# Shaping a nanobody against GrdX

The target is the GrdX protein from Bacillota, or possibly one domain of it: MKKLQIVTNNPKFIGYHNFLIDFNEDGFLDVLYRVRNLIHKNYKILTHPLYGNITPTTTLYRSIVVEKVNYLDMESVYLIEDSIQKVERIIKLEKHRIFPDSIKEDLEFIDYTLIKETLDQIL

The starting binder is a nanobody of 121 residues: QVQLQESGGGLVQAGGSLRLSCAASGTPYSPIAMGWYRQAPGKEREFVAAITRRGRTKYADSVKGRFTISRDNAKNTVYLQMNSLKPEDTAVYYCAVNLRNGTDGNVFQYWGQGTQVTVSS

Structure prediction before any mutation:
């Protein structure tokens, strides 16, 4: 059985029972940091951290699928560090967008749907 | 040591209401999320509702519109107001709490002992 988990700040995954959920009510970049920490504990990324047309200027939420492995996956290290660098630059250079609560629910749904579609293609 | 104490369960007739409470003690920290699961005899434990520290709520489809989750962050207490109860809601209701900002991959790390809710026809 694959040891997959979803690292997310999206509350729509609370109670989702098909995979392990690593949830915290933190920011987009914080999700990337949590994934980086897991990579150094021998997880590999299965979904691109910046998958789709989604950045911190367009959404608050990010969900990343990782798989437990028995080695340090260097491709995942490169990918997460590149993604963090891009997001840190965007946050430093651009004004954070304020999101009304009604739009937050739509952003949660979009993030959830994209991950569900990706999981269907991987599995 | 973190402990969860549920209360408010009992016997109620169909169409009635109950309010469950769960207090988390043994921790100085406000839970990241608090929630309710339930398990009917012969069935798997299923998600009912959750609420985050900032107040974002999620409900199972089967209870949406009938159940309302809320929390008191000062008391580390979560509540479940259950209205329009049906016999299908009969189950042991478990409180669950996410305290950790951590690494084990589970949303909820701490669970109560459960409180019985029985809805008669």
């Amino acid at each position: 059985m694959k040891k997959l988990q979803i690292v997310t700040n999206n509350p729509k995954f609370i109670g989702y029972h098909n995979f392990l959920i690593d949830f915290n009510e933190d920011g987009f970049l914080d999700v990337l940091y949590r994934v980086r920490n897991l990579i150094h504990k021998n997880y590999k990324i299965l979904t691109h951290p910046l998958y789709g047309n989604i950045t911190p200027t367009t959404t608050l939420y990010r969900s990343i699928v990782v798989e437990k492995v028995n080695y340090l996956d260097m491709e995942s290290v490169y990918l997460i560090e590149d993604s963090i660098q891009k997001v840190e630059r965007i946050i430093k250079l651009e004004k954070h967008r304020i999101f009304p609560d009604s739009i937050k629910e739509d952003l949660e749904f979009i993030d959830y749907t994209l991950i569900k579609e990706t999981l269907d293609q991987i599995l | 040591q973190v402990q969860l104490q549920e209360s408010g369960g009992g016997l109620v007739q169909a169409g009635g209401s109950l309010r469950l409470s769960c207090a988390a003690s043994g921790t100085p920290y406000s839970p990241i999320a608090m929630g309710w699961y339930r398990q009917a005899p012969g069935k798997e434990r299923e998600f009912v509702a959750a609420i985050t520290r900032r107040g974002r709520t999620k409900y199972a489809d089967s209870v949406k519109g009938r159940f309302t989750i809320s929390r008191d962050n000062a008391k580390n207490t979560v509540y479940l107001q259950m209205n329009s109860l049906k016999p299908e809601d009969t189950a042991v209701y478990y409180c669950a709490v996410n305290l950790r900002n951590g690494t084990d991959g589970n949303v909820f790390q701490y669970w109560g002992q459960g409180t019985q809710v029985t809805v008669s026809s």

Numbering runs sequentially along each chain and follows no antibody scheme. The site on GrdX includes a strand from Leu20 to Asn24, the loop residues Ile14, Gly15 and Glu25, and helical residues such as Lys12 and Glu108. It offers hydrophobic side chains, exposed backbone and several acidic groups. The nanobody meets it with its three binding loops, CDR1 to CDR3, and part of its framework.

All structures and outcomes here are computed predictions, so real binding may differ. Each mutant is compared with its parent, the best design so far.

## 1. Position 106

How does changing the binder's asparagine 106 to valine affect the thermodynamic favourability of binding?

Result: It is predicted to go down.

In the parent, Asn106 of CDR3 only grazes the target's Leu20 and Ile21. Valine might seem a good match for these hydrophobic neighbours, but the mutant cannot be placed reliably on GrdX, leaving no new contacts to explain the loss. The parent is kept.

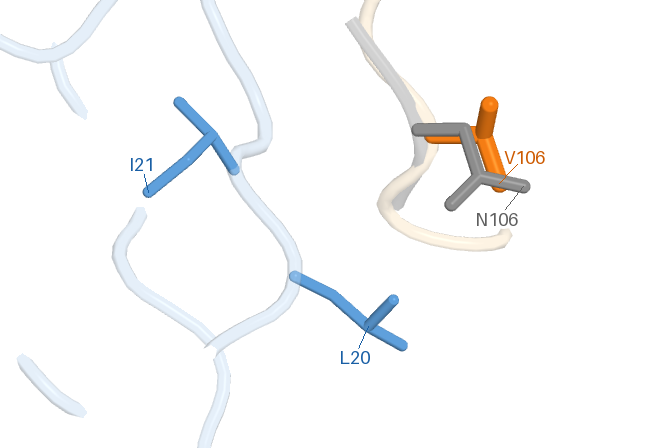
Asparagine 106 to valine, with the old side chain in gray, the new one in orange, and the target's Leu20 and Ile21 in blue. Throughout, dashed lines are the polar contacts of just the one model drawn; only those that persist from model to model count as bonds in the text.

## 2. Positions 50 and 101

Does changing the binder's alanine 50 to lysine and asparagine 101 to tyrosine damage binding?

Result: It does; predicted binding suffers greatly.

Ala50 of CDR2 lies at the edge of the target's Ile14, while Asn101 of CDR3 hydrogen-bonds to the target's Asn24. The mutant finds no convincing binding position. A long, charged lysine beside a hydrophobic residue could be responsible, as could a bulky ring replacing a small amide. Neither replacement is kept.

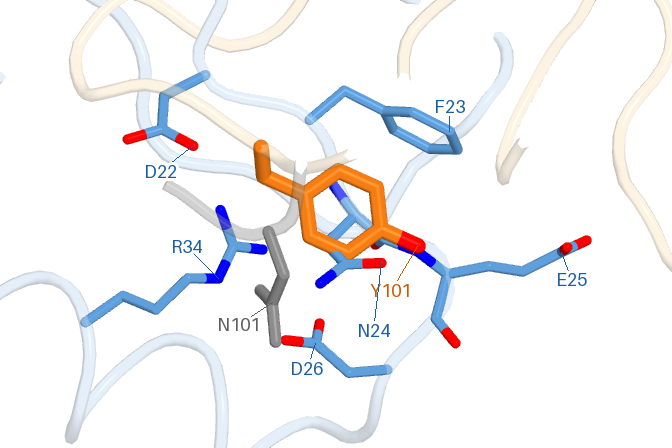
Asparagine 101 to tyrosine, laid onto the parent's pose near the target's Asp22, Asn24 and Arg34.

## 3. Positions 28 and 33

Which way does binding move on changing the binder's proline 28 to isoleucine and alanine 33 to valine?

Result: Nowhere; it stays about flat in the prediction.

Both sit in CDR1, where position 28 makes no lasting contact before or after. Valine 33 reaches the target's Ile14 and Phe23, which alanine does not, but the binder's Lys58 stops resting against the target's Lys12. The gain and loss may offset each other, and the parent stays.

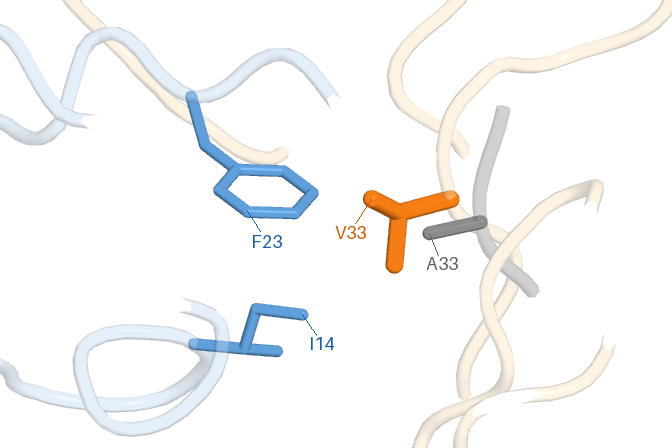
Alanine 33 to valine, beside the target's Ile14 and Phe23.

## 4. Positions 52 and 106

Is binding tightened or loosened by changing the binder's threonine 52 to serine and asparagine 106 to histidine?

Result: Greatly loosened, by the look of the prediction.

Thr52 of CDR2 lies against the target's Phe23 and Glu25 and hydrogen-bonds to the latter. Serine keeps the hydroxyl but lacks the methyl group, which may cost packing, while histidine brings a ring close to the target's Leu20. The mutant's placement is uncertain, and neither replacement can be blamed alone. Both are dropped.

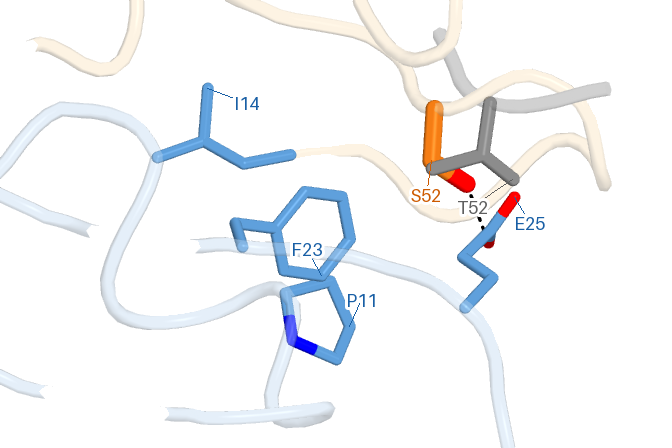
Threonine 52 to serine, with the target's Pro11, Ile14, Phe23 and Glu25.

## 5. Position 107

Would one expect weaker binding after changing the binder's valine 107 to aspartate?

Result: No, comparable binding is expected.

This CDR3 residue pairs its backbone with that of the target's Ile21 and also leans against it. Aspartate preserves these interactions, plausibly because backbone pairing needs no particular side chain. Elsewhere, the binder's Arg53 loses its backbone hydrogen bond to the target's Glu25. The parent is unchanged.

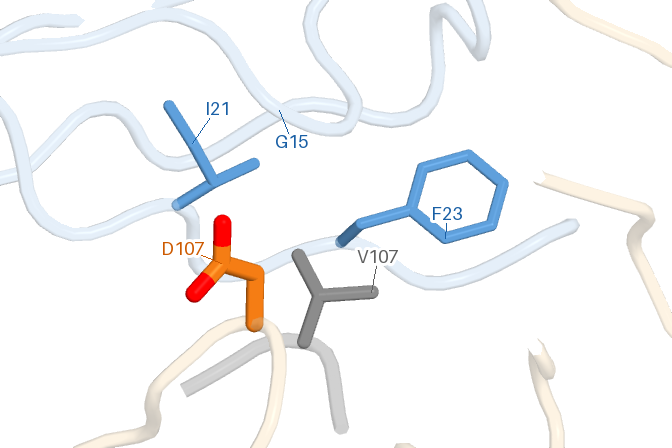
Valine 107 to aspartate, with the target's Gly15, Ile21 and Phe23.

## 6. Position 106

What happens to the favourability of binding on changing the binder's asparagine 106 to leucine?

Result: It goes down, according to the prediction.

Leucine resembles asparagine in shape but is nonpolar. The parent's light touch on the target's Leu20 and Ile21 gives way to an unsettled complex, as with valine. Hydrophobicity here seems insufficient in this parent, which is retained.

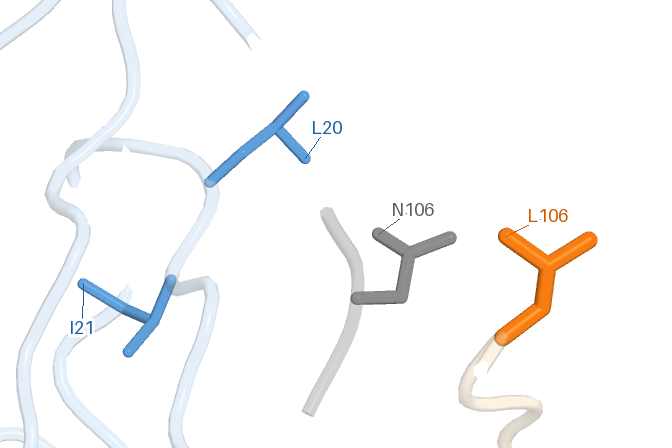
Asparagine 106 to leucine, laid onto the parent's pose beside the target's Leu20 and Ile21.

## 7. Positions 54 and 105

Is binding harmed by changing the binder's arginine 54 to serine and glycine 105 to aspartate?

Result: It is; modelled binding suffers.

Arg54 of CDR2 lies against the target's Glu25 and bonds to it through its own backbone. Gly105 of CDR3 pairs with the backbone of the target's Ile21. No dependable arrangement emerges for the mutant. Serine may cover Glu25 less well, or aspartate may be repelled by the target's Asp22. The pair is discarded.

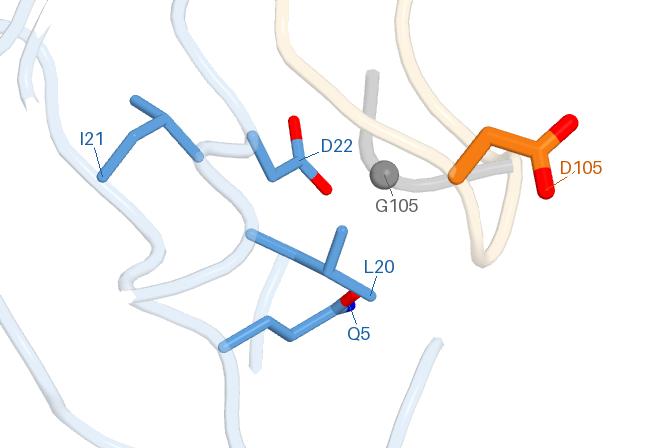
Glycine 105 to aspartate, with the target's Gln5, Leu20, Ile21 and Asp22.

## 8. Positions 105 and 108

In which direction does binding move on changing the binder's glycine 105 to asparagine and phenylalanine 108 to leucine?

Result: Steeply downward, as computed.

In the parent's CDR3, Gly105 meets the target strand and Phe108 covers the target's Ile14. Glycine permits backbone shapes that other residues resist, and leucine lacks phenylalanine's broad face. Either loss could explain why the mutant has no clear seat on GrdX. The parent stands.

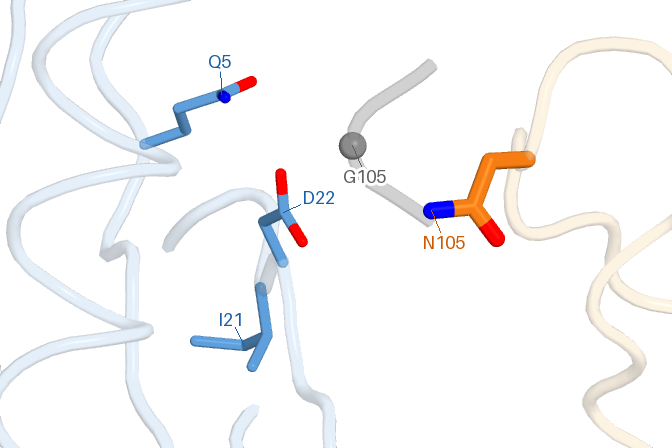
Glycine 105 to asparagine, laid onto the parent's pose near the target's Gln5, Ile21 and Asp22.

## 9. Position 32

Does changing the binder's isoleucine 32 to leucine tighten or loosen binding?

Result: It is predicted to loosen it greatly.

Ile32 of CDR1 nestles against the target's Phe23 and Asn24. Leucine has the same atoms but branches one carbon farther from the backbone, and with it the complex is no longer well defined. This suggests that shape matters here beyond simple hydrophobicity. Isoleucine stays.

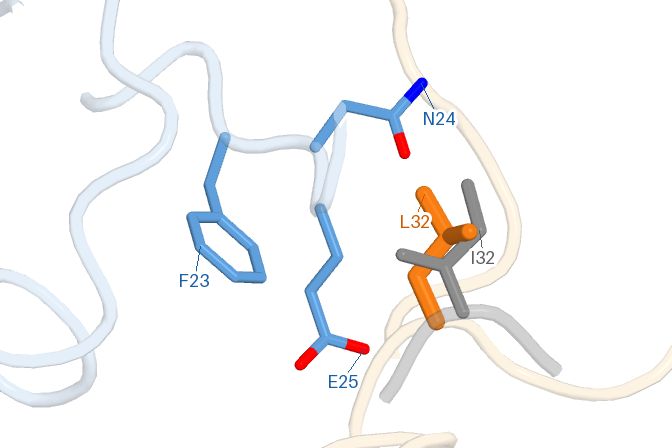
Isoleucine 32 to leucine, with the target's Phe23, Asn24 and Glu25.

## 10. Positions 101 and 105

Would one anticipate poorer binding after changing the binder's asparagine 101 to tyrosine and glycine 105 to leucine?

Result: Yes, far weaker binding is predicted.

Both original residues hydrogen-bond to the target strand, at Asn24 and Ile21 respectively. Large side chains may keep CDR3 from approaching it, although the mutant's position is too uncertain to tell. Neither replacement is tested alone, and neither is kept.

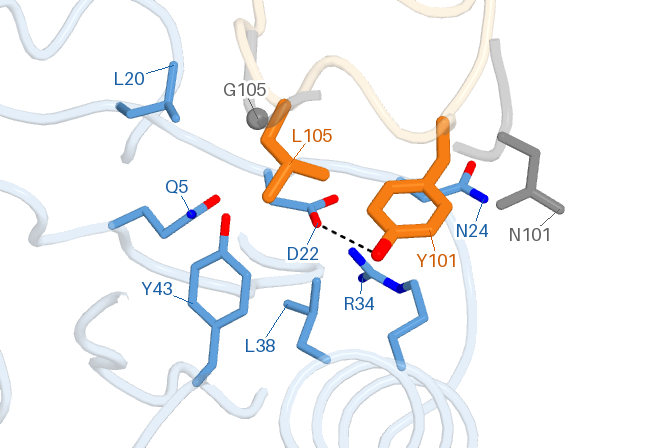
Glycine 105 to leucine and asparagine 101 to tyrosine, near the target's Leu20, Asp22, Asn24 and Arg34.

## 11. Position 106

How does the favourability of binding respond to changing the binder's asparagine 106 to tryptophan?

Result: It falls sharply in the prediction.

The largest side chain replaces one that merely brushes the target's Leu20 and Ile21, and no trustworthy complex results. The loss exceeds that with valine or leucine, so bulk may add a penalty beside the strand. The starting design remains the parent.

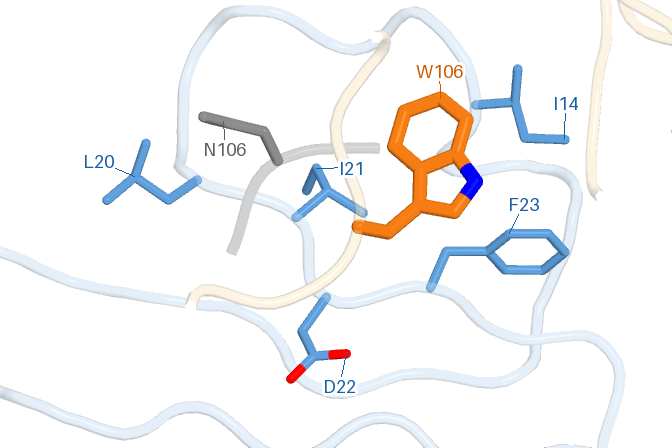
Asparagine 106 to tryptophan, with the target's Ile14 and Leu20 through Phe23.

## 12. Position 58

Does changing the binder's lysine 58 to asparagine damage binding?

Result: It doesn't; predicted binding improves.

Lys58 of CDR2 hydrogen-bonds to the backbone of the target's Lys12 and Ile14. Asparagine keeps those bonds and still rests against Lys12, though no longer against Ile14. A shorter, neutral donor may suit a spot so near a target lysine.

Elsewhere, the binder's Ala50 settles onto the target's Ile14, and its Arg56 gains a salt bridge to the target's Asp101. The binder's Lys64 comes near the target's Lys12, a possible repulsion. This mutant becomes the parent.

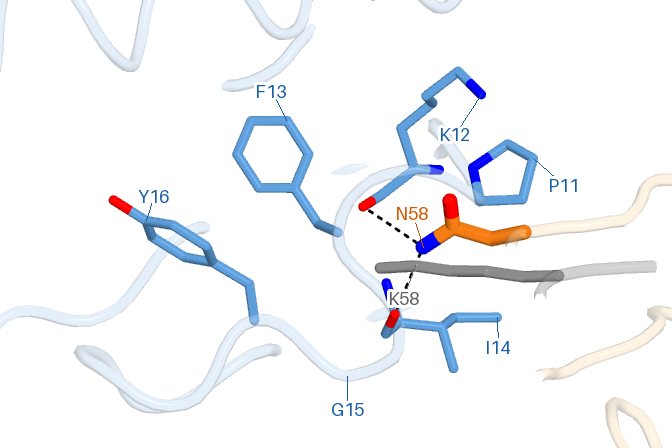
Lysine 58 to asparagine, with the target's Pro11 through Tyr16.

## 13. Positions 53 and 107

Where does binding go on changing the binder's arginine 53 to lysine and valine 107 to aspartate?

Result: Upward, according to the prediction.

In this parent, Arg53 of CDR2 hardly reaches the target's Glu25, whereas Lys53 bonds to it through its backbone. Asp107 keeps valine's contact with the target's Ile21 but gives up Ile14. The binder's Arg100 now forms a salt bridge with the target's Asp22 and lies against Asn24, and the binder's Ile32 reaches Glu25.

Aspartate 107 alone is neutral in the starting design, so the gain could stem from lysine, the combination or the new background. Both replacements are carried forward.

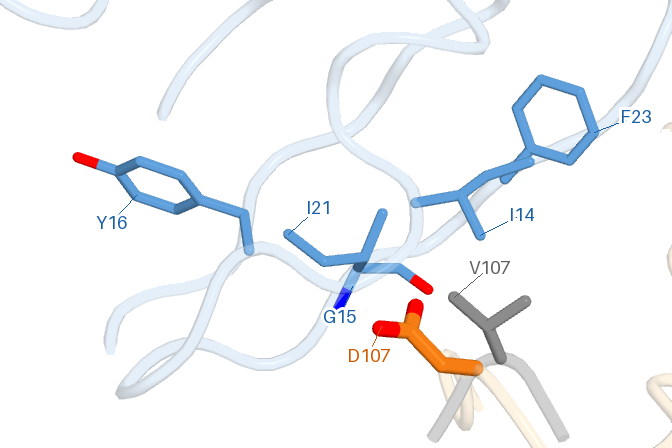
Valine 107 to aspartate, near the target's Ile14, Ile21 and Phe23.

## 14. Position 108

Is binding tighter or looser after changing the binder's phenylalanine 108 to tyrosine?

Result: Much looser, as modelled.

Phe108 sits against the target's Ile14. Tyrosine adds only a hydroxyl, yet the mutant cannot be positioned with confidence. The hydroxyl may crowd its neighbours or be buried without a hydrogen-bond partner. Phenylalanine is retained.

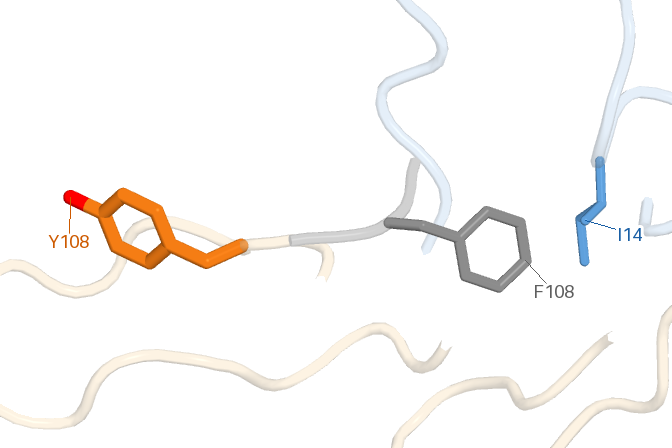
Phenylalanine 108 to tyrosine, laid onto the parent's pose beside the target's Ile14.

## 15. Positions 32 and 107

Should one expect weaker binding on changing the binder's isoleucine 32 to leucine and aspartate 107 to tyrosine?

Result: Yes, weaker binding is expected.

Ile32 fits against the target's Phe23 and Glu25, while leucine only skims Asn24 and Glu25. Tyr107 contacts the target's Phe23 in place of Ile21 and bonds to its backbone. The binder's Asn101 regains its bond to Asn24, but its Arg100 leaves the target's Asp22, Asn24 and like-charged Arg34.

Leucine's poor showing in mutant 9 makes it a likely contributor, though tyrosine's share is unknown. Neither is kept.

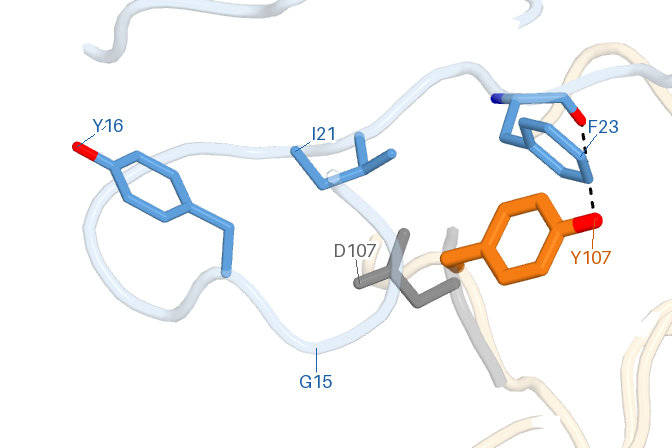
Aspartate 107 to tyrosine, with the target's Gly15, Tyr16, Ile21 and Phe23.

## 16. Position 106

In the current parent, how does changing the binder's asparagine 106 to valine affect the favourability of binding?

Result: It is predicted to go up.

Asparagine scarcely meets the target's Ile21, whereas valine lies against Leu20 and Asp22. On either side, the binder's Gly105 and Asp107 pair their backbones with the target's Phe23 and Ile21 respectively. Asp107 also trades its packing against Ile21 for a side-chain hydrogen bond to that residue's backbone.

Valine favours an extended backbone and may help CDR3 align with the target strand. The same replacement loses ground in mutant 1, so its benefit appears to depend on one or more of the replacements adopted since. It is kept.

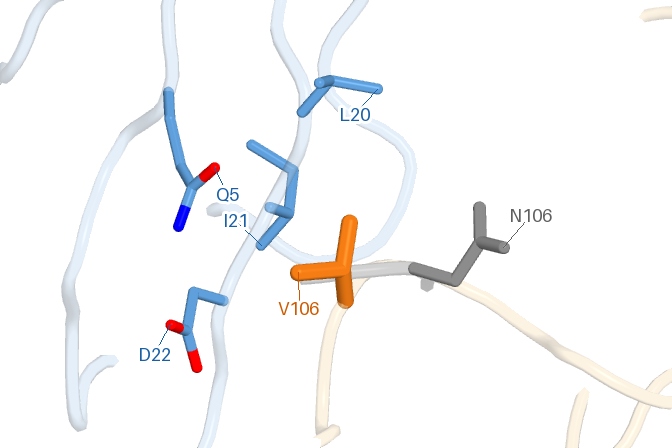
Asparagine 106 to valine, with the target's Gln5, Leu20, Ile21 and Asp22.

## What GrdX asks of a binder

The best design combines arginine 53 to lysine, lysine 58 to asparagine, asparagine 106 to valine and valine 107 to aspartate. Its interface is modelled with confidence, and it is predicted to bind far better than the starting design.

Its sequence is: QVQLQESGGGLVQAGGSLRLSCAASGTPYSPIAMGWYRQAPGKEREFVAAITKRGRTNYADSVKGRFTISRDNAKNTVYLQMNSLKPEDTAVYYCAVNLRNGTDGVDFQYWGQGTQVTVSS

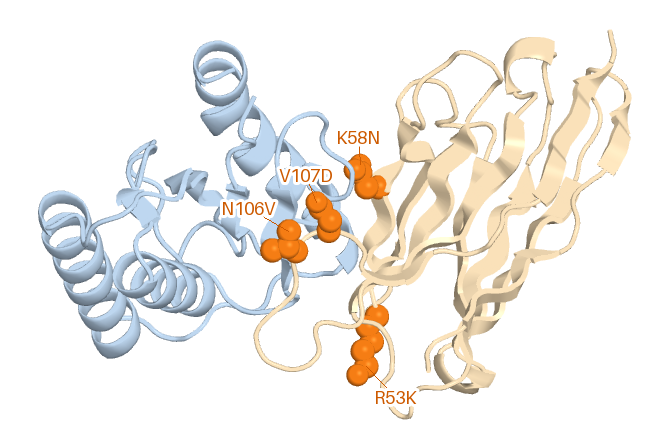
The whole final complex, with the target in pale blue, the binder in pale orange and the side chains that differ from the start as orange spheres.

Along the target strand, the predictions favour backbone pairing by the binder's Gly105 and Asp107, with Arg100 supplying a positive charge for the target's Asp22. A compact valine suits position 106, though it helps only in the parent carrying Lys53, Asn58 and Asp107.

Around the target's Ile14, they favour nonpolar cover from the binder's Phe47, Ala50 and Phe108, with a short, neutral donor at 58 for the nearby target backbone. The target's Phe23 and Glu25 are met by the binder's beta-branched Ile32 and Thr52, while the binder's Arg54 and Arg56 engage Glu25 and Glu108 respectively.

The predictions argue against leucine at binder position 32, tyrosine at 108 and, at least in the starting design, tryptophan at 106. Replacing Gly105 or putting tyrosine at 101 also looks unfavourable, although that evidence comes only from paired replacements.